A minibinder of 87 residues sits against the putative diguanylate cyclase YdaM from Eubacteriales, or possibly one domain of that protein. Every structure and every effect on binding described here is a computer prediction, with no measurement behind it.

The target sequence is: MLQSEAVQARRKSKRFSLVLIDPELLQPFHNPWGRQAREHVQGIVAKVIKRVLLEGDNVVRYRGEGFLIFLPNAGSLTALLVADMIRRAVERTKWPGGMTVTVSAGVASYPDDGERLTELLKNLESALSRAKSEGRNQVHCVSVRL

The starting binder is: MKIKDRLALIQNPDTPVEEKVKAFRKIVKRLAKIVKKTGNENAIKYVKFLKKYDPEFAVQMKPELLTAIVEQILDDAGIPLEDATDD

Folding the sequences together gives this model.
Amino acid sequence: MLQSEAVQARRKSKRFSLVLIDPELLQPFHNPWGRQAREHVQGIVAKVIKRVLLEGDNVVRYRGEGFLIFLPNAGSLTALLVADMIRRAVERTKWPGGMTVTVSAGVASYPDDGERLTELLKNLESALSRAKSEGRNQVHCVSVRL
Amino acid sequence: MKIKDRLALIQNPDTPVEEKVKAFRKIVKRLAKIVKKTGNENAIKYVKFLKKYDPEFAVQMKPELLTAIVEQILDDAGIPLEDATDD
Repeated sequence: MLQSEAVQARRKSKRFSLVLIDPELLQPFHNPWGRQAREHVQGIVAKVIKRVLLEGDNVVRYRGEGFLIFLPNAGSLTALLVADMIRRAVERTKWPGGMTVTVSAGVASYPDDGERLTELLKNLESALSRAKSEGRNQVHCVSVRL
Repeated sequence: MKIKDRLALIQNPDTPVEEKVKAFRKIVKRLAKIVKKTGNENAIKYVKFLKKYDPEFAVQMKPELLTAIVEQILDDAGIPLEDATDD
């Protein structure tokens, strides 16, 4: 009884989350702007992410066209909410040139999705891969089944 | 009214969207007061994001997700959902 309460207190005081964002560019049939359009999309997505995040949150470019977000003091449910806020904000952006842009996101939280960085990153990438394979424009977290 | 009752109102399909939005805003306002008293950084961060979230989208969440978010905030604050009131 007291041990269970002590365990929960320790978990609450040490949580952080990672969000991995991957932009998805759906372009008109004939698009001569290839790489420049992708770079422009990445710039706008970065601005959207920064407008959603709070002081103390961080975002960096990650493996090509993606973004890795660090959310201190946030568990899985907070991270899912933040990822969904970003996803919806990207959807609602007026994209130039008739482009349609969405993002897919994976979420992984310490300690629920791993107590080591390698485990967290593996589950993070697995969640993103699932979001893409299940139709894109969505958010997944391995440890939260909703 | 308790937070639990407002959650039930939002989850009732017969409730007009406008009433669901009002209930959501009252939940967020009450949560903000609770978390401010506790000083819990996780709970405070949750409520800041809820304040930024579009209320019309929030009331369209799956019922289990919205309830889980509210329960997590209250749990971080040390208050069971059954005991949370507007008072």

The binder's third helix lies across a largely nonpolar patch of the target, formed by V52, L54, T78, L81, V82 and M85. Binder F49 reaches into this patch, while binder N42, K45, Y46 and K52 make hydrogen bonds around it. Further along the binder, Y53, D54 and F57 meet target D84, R92 and R88, and the fifth helix touches target L77, L146 and K12.

Each candidate is made from the best design so far, called the reference, and compared with it. Changes always refer to the binder. The starting design is the first reference.

The first candidate combines Y46W and D75E, and underperforms by a wide margin in silico. In the reference, Y46 on the third helix rests against target L77 and T78 and hydrogen-bonds to the latter, while D75 forms a salt bridge with target K12. The candidate cannot be placed reliably. Tryptophan may be too bulky, or glutamate's extra length may upset the salt bridge, but the pair cannot be separated. Neither is kept.

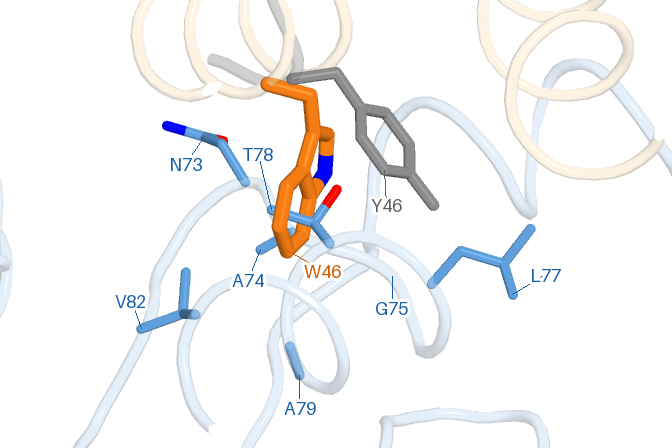
Y46W laid onto the earlier pose near target L77, T78 and V82, with the old side chain gray, the new one orange and target residues blue. Here and below, any dashes link polar atoms that lie close in one sampled model; the text goes by what most predictions agree on, which may be fewer bonds.

With K48R, K62E and L65I, the binder underperforms the reference in silico. R48 still lies against target L54, and I65 against target L146. The visible loss is in the loop at position 62, where lysine touched target L146 and hydrogen-bonded to its backbone, and glutamate finds no lasting partner. That loss may contribute, though the other changes could too. All three are dropped.

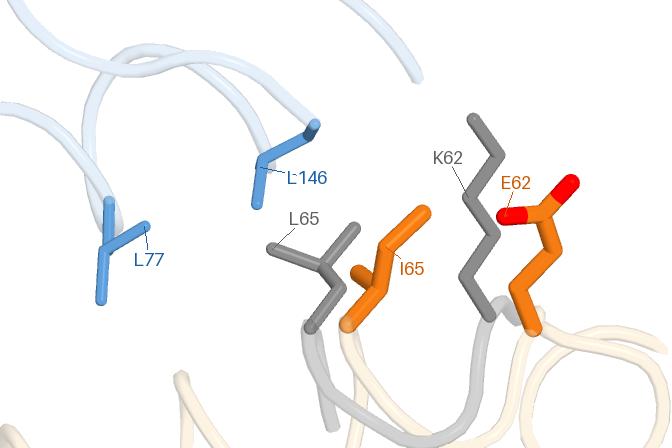
L65I and K62E beside target L77 and L146.

Next come F49A and L50T, which together underperform in silico and are discarded. F49 had spanned target L54, T78, L81, V82 and M85, with L50 adding cover over target L81. The smaller side chains leave no dependable pose. A likely reading is that too much nonpolar surface has been removed from the middle of the interface.

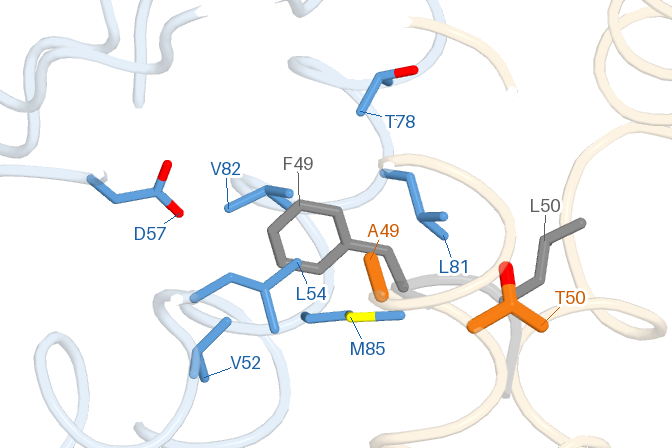
F49A and L50T facing target V52, L54, T78, L81, V82 and M85.

Pairing N42H with K52Y gives a candidate that underperforms badly in silico, so the reference stands. Both original residues bond to the target's backbone from the third helix, N42 at target K12 and K52 at target R51 and V52. Such bonds demand a particular reach and angle, which rings may be unable to reproduce. With the candidate's position uncertain, this remains an inference.

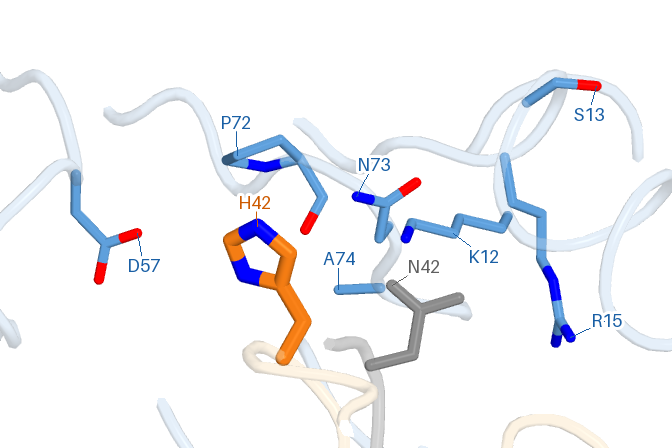
N42H near target K12, S13, P72 and N73.

K45S, made alone, heavily underperforms in silico and is rejected. The lysine shows how much one side chain can do: it lies along target L54 and N73, forms a salt bridge with target D57 and hydrogen-bonds to the backbone of target P72. Serine has neither the length nor the charge, and no convincing pose emerges. Here the loss can be assigned to a single position.

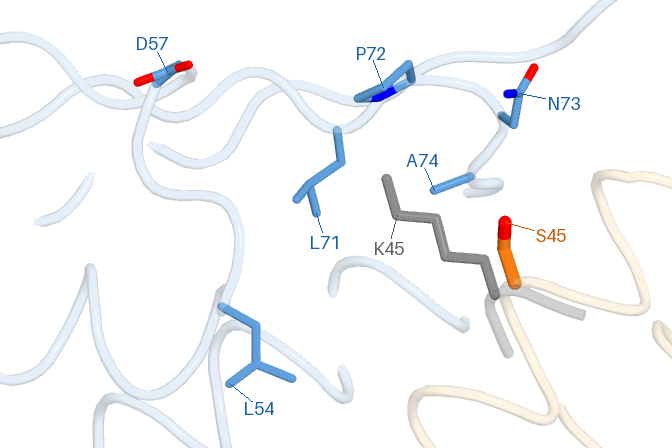
K45S among target L54, D57, P72 and N73.

Another lone change, K48E, performs about level with the reference in silico. The lysine lay against target L54, which glutamate only grazes, and binder K62 also stops resting on target L146. Since reversing the charge matters so little, position 48 appears peripheral. The reference keeps its lysine.

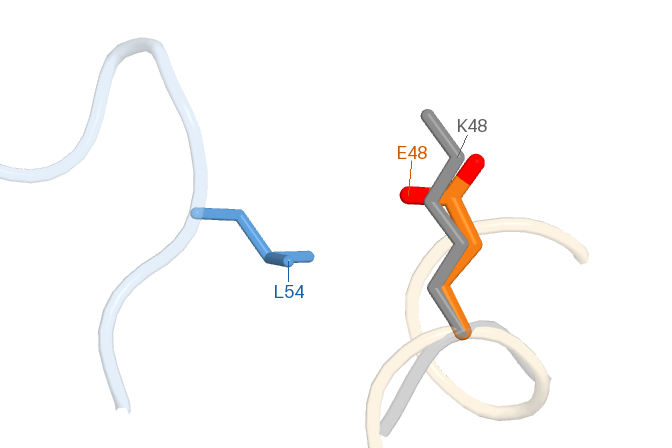
K48E next to target L54.

F57Y adds a hydroxyl to a ring on the fourth helix, and the candidate outperforms the reference by a wide margin in silico. Tyrosine lies against target R88 and R92 just as phenylalanine did. Elsewhere, binder Q60 gains contact with target R88, and binder N42 leaves target N73 to hydrogen-bond with target T78 and the backbone of G75. A more polar ring may suit the arginines, or the binder may settle slightly differently; the local contacts alone do not explain the gain. This candidate becomes the reference.

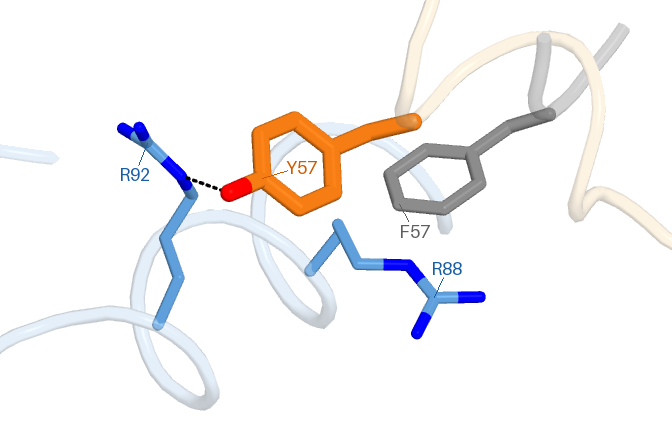
F57Y against target R88 and R92.

Y46Q and F49Y together make no appreciable difference in silico. Q46 hydrogen-bonds to target T78 but gives up tyrosine's contact with target L77. Y49 stays on target L54, V82 and M85 and bonds to target D57 and the backbone of L54, while losing target V52, T78 and L81. Binder N42 also exchanges its recent hydrogen bonds for one to the backbone of target A74. Gains and losses seem to cancel, and neither change is adopted.

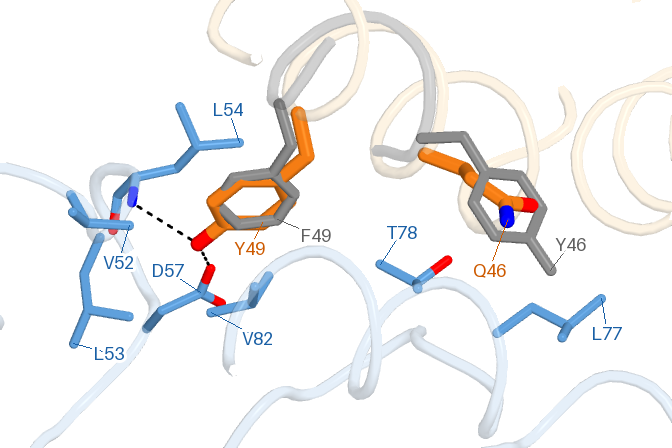
F49Y and Y46Q near target L53, L54, D57, L77, T78 and V82.

The candidate carrying Y53V underperforms in silico. From the loop after the third helix, tyrosine covered target L81 and M85 and hydrogen-bonded to target D84. Valine retains only target M85. Binder Y57 picks up a bond to target D84 but leaves target R92, and binder F49 loses target L81. Position 53 probably needs the reach of a large side chain, and Y53 stays.

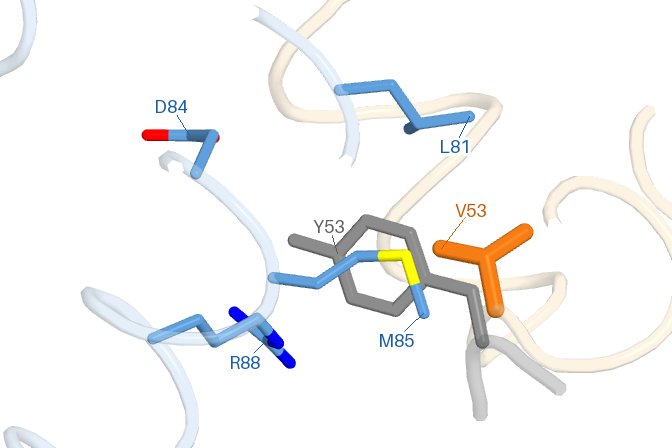
Y53V beside target L81, D84, M85 and R88.

E41Q with I69L underperforms severely in silico. Q41 touches target N73 as glutamate did, but without the charge. On the fifth helix, leucine at 69 meets target L77, whereas isoleucine met target L81. Binder Y46 loses target L77, and binder N42 loses its bonds to target G75 and T78. Conservative changes can evidently rearrange their neighbors, although which one is responsible is unclear. Both are set aside.

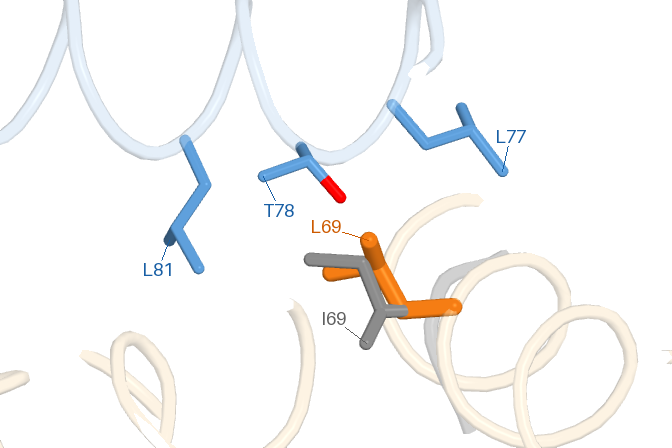
I69L near target L77, T78 and L81.

Combining E41Y, K52E and E64P yields a candidate that greatly underperforms in silico, and none is retained. Y41 loses hold of target N73. E52 loses the contacts with target V52 and L54 and the bonds to the backbone of target R51 and V52, as expected of a carboxylate, which cannot donate hydrogen bonds to carbonyls. P64, like the glutamate before it, only brushes target L146, but may strain the fifth helix. The binder shifts, and new salt bridges to target R88 and R15 do not compensate.

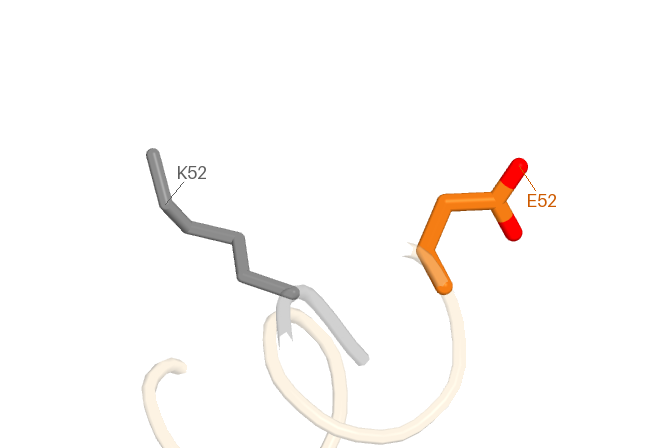
K52E with the old binder laid onto the new pose, where no target residue is near enough to be drawn.

The set F49I, K52L and Q72W falls far behind in silico, underperforming a reference that stays in place. Isoleucine replaces the broad ring in the target's nonpolar patch, leucine removes the amine that bonded to the target's backbone, and tryptophan adds bulk where glutamine skimmed target L77. No trustworthy pose results, so any of them could be responsible. Simply making an interface more hydrophobic need not improve predicted binding.

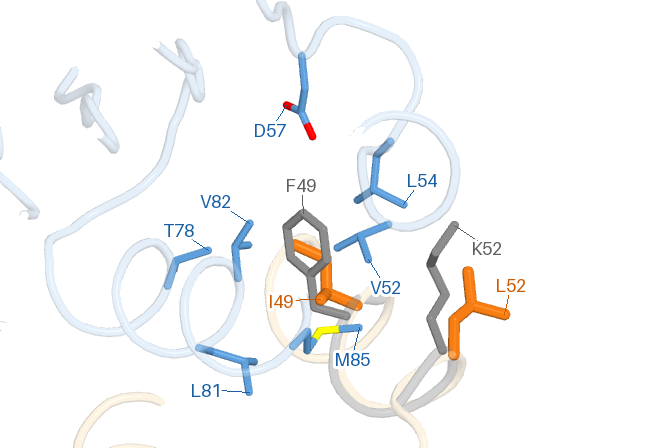
F49I and K52L laid onto the earlier pose, near target V52, L54, T78, L81 and M85.

For K48Y with K62M, the result in silico is a large underperformance. Y48 keeps contact with target L54, and M62 moves from target L146 to target D84. Binder F49 loses target V52, and binder N42 trades its bonds to target G75 and T78 for contact with N73. These modest shifts do not readily account for so large a drop. The pair is not carried forward.

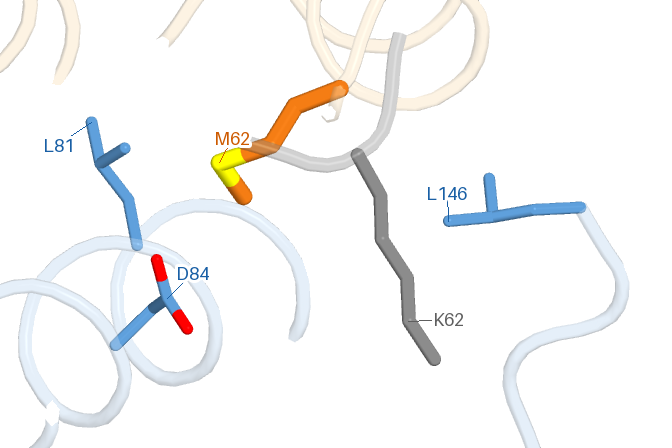
K62M near target L81, D84 and L146.

A candidate with Y46A, K62L and L81F outperforms the reference in silico and replaces it. A46 only grazes target T78, where tyrosine covered both T78 and L77. L62 leaves target L146 for target D84, and binder position 81, in a loop, has no persistent target contact before or after. Binder K52 gains target M85, and binder D54 forms a salt bridge with target R88. A smaller residue at 46 may let the helix settle differently, but no change can be credited alone. Notice that binder N42 loses its bonds to target G75 and T78 here too, so they do not by themselves decide outcomes.

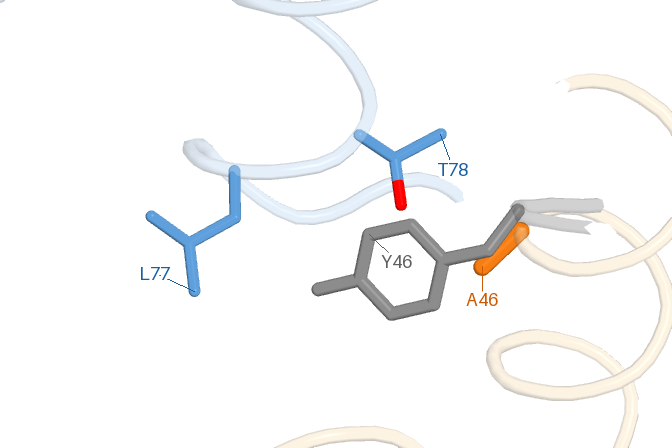
Y46A beside target L77 and T78.

A46Q and E64K leave performance in silico essentially unchanged. Glutamine reaches target T78 with a hydrogen bond, and K64 rests more fully on target L146 than glutamate did. Meanwhile, binder E41 loses target N73 and binder I69 loses target L81. The new contacts bring no net advantage, so the reference keeps A46 and E64.

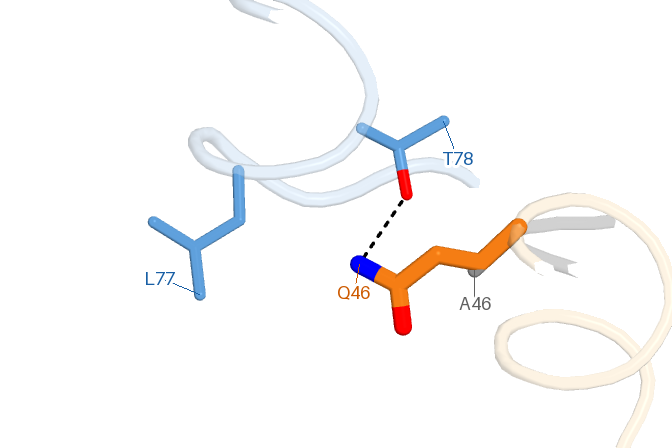
A46Q beside target L77 and T78.

F49Y, now on its own, matches the reference in silico and is not adopted. The ring still covers target V52, L54, V82 and M85, exchanging target T78 for L53, and its hydroxyl allows bonds to target D57 and the backbone of L54. Burying a hydroxyl means stripping away water, which may offset what the bonds earn. Either ring seems to serve.

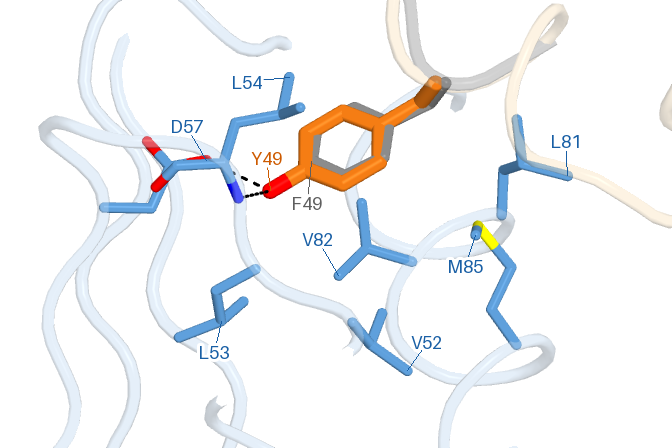
F49Y among target V52, L53, L54, D57, V82 and M85.

With N42V, D54E and A68I, the candidate underperforms sharply in silico and is discarded. V42 still touches target N73, though its side chain cannot hydrogen-bond. E54 keeps the salt bridge to target R88 but no longer lies against it. I68 stays on target L77, while nearby binder L65 loses target L77 and L80 and binder L62 loses target D84. The larger residue at 68 may prop the fifth helix away from the target, though the other changes could share the cost.

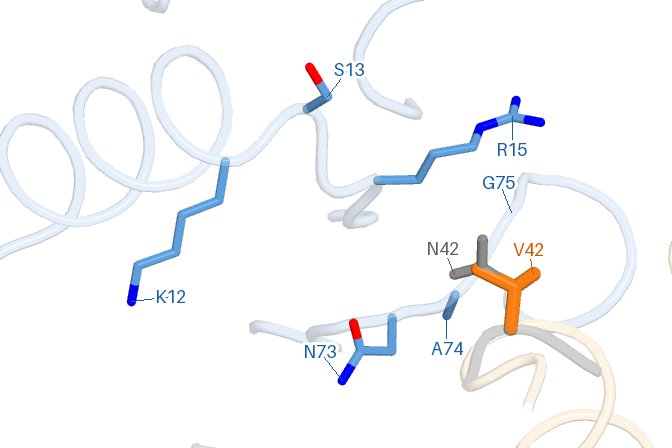
N42V near target K12, N73, A74 and G75.

A46Y, L65M and A68E also go in as a group, which underperforms by a long way in silico. The restored tyrosine covers target L77, T78 and L81. However, M65 keeps only target L146, where leucine also reached target L77, L80 and L81, and E68 hardly meets target L77. Binder I69 loses target L81 as well. A charge beside these leucines, and the thinner cover over them, plausibly outweigh anything the ring adds. The reference is unchanged.

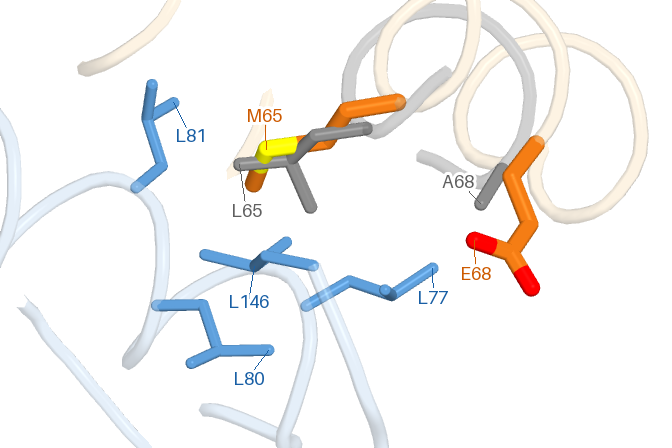
L65M and A68E near target L77, L80, L81 and L146.

A43N with Y57M outperforms the reference in silico, and both are kept. Position 43 on the third helix makes no sustained target contact as either residue. Y57 had touched target R88 and hydrogen-bonded to target R87; methionine gives up that bond and lies against both R88 and R92. Binder N42 regains its bonds to target G75 and T78. A flexible side chain may fit well along the arginines' carbon stems, but an indirect effect of N43 cannot be excluded.

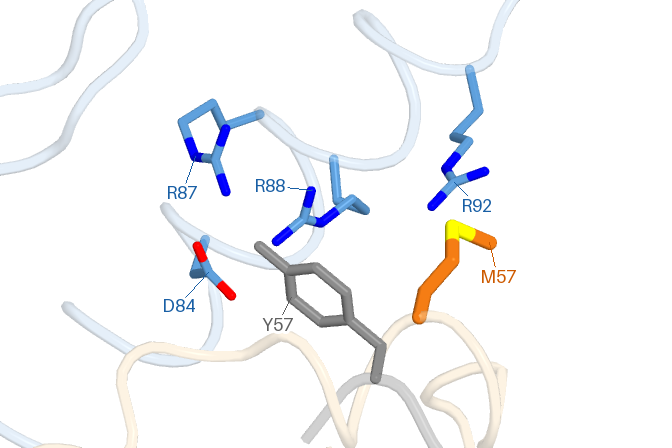
Y57M near target D84, R87, R88 and R92.

This last candidate is the best overall and far outperforms the starting design in silico, with a confidently predicted interface. It differs from the start by A43N, Y46A, F57M, K62L and L81F.

Its sequence is: MKIKDRLALIQNPDTPVEEKVKAFRKIVKRLAKIVKKTGNENNIKAVKFLKKYDPEMAVQMLPELLTAIVEQILDDAGIPFEDATDD

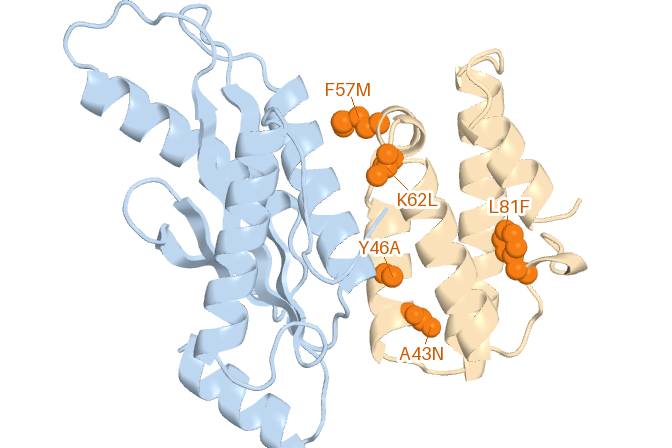
The final complex, with the target pale blue, the binder pale orange and side chains that differ from the start as orange spheres.

The predictions favor a binder that fills the target's patch around L54, V82 and M85 with phenylalanine or tyrosine at position 49, and covers target L81 and M85 with Y53, which also bonds to target D84. They favor a long, positive K45 for target D57 and the P72 backbone. Against target R88 and R92, tyrosine at 57 beats phenylalanine, and methionine does better still when accompanied by N43. Position 46 can be small, and position 48 tolerates a reversed charge.

With less certainty, because the changes came in groups, the predictions favor keeping the hydrogen-bond donors N42 and K52, along with L65, a small A68 and I69 against the target's L77, L80 and L81. They argue against shortening binder positions 45 and 53, removing the ring at 49, or putting bulk or charge at 68. An added hydrogen bond is no assurance of stronger predicted binding, especially when nonpolar contact is given up to make it.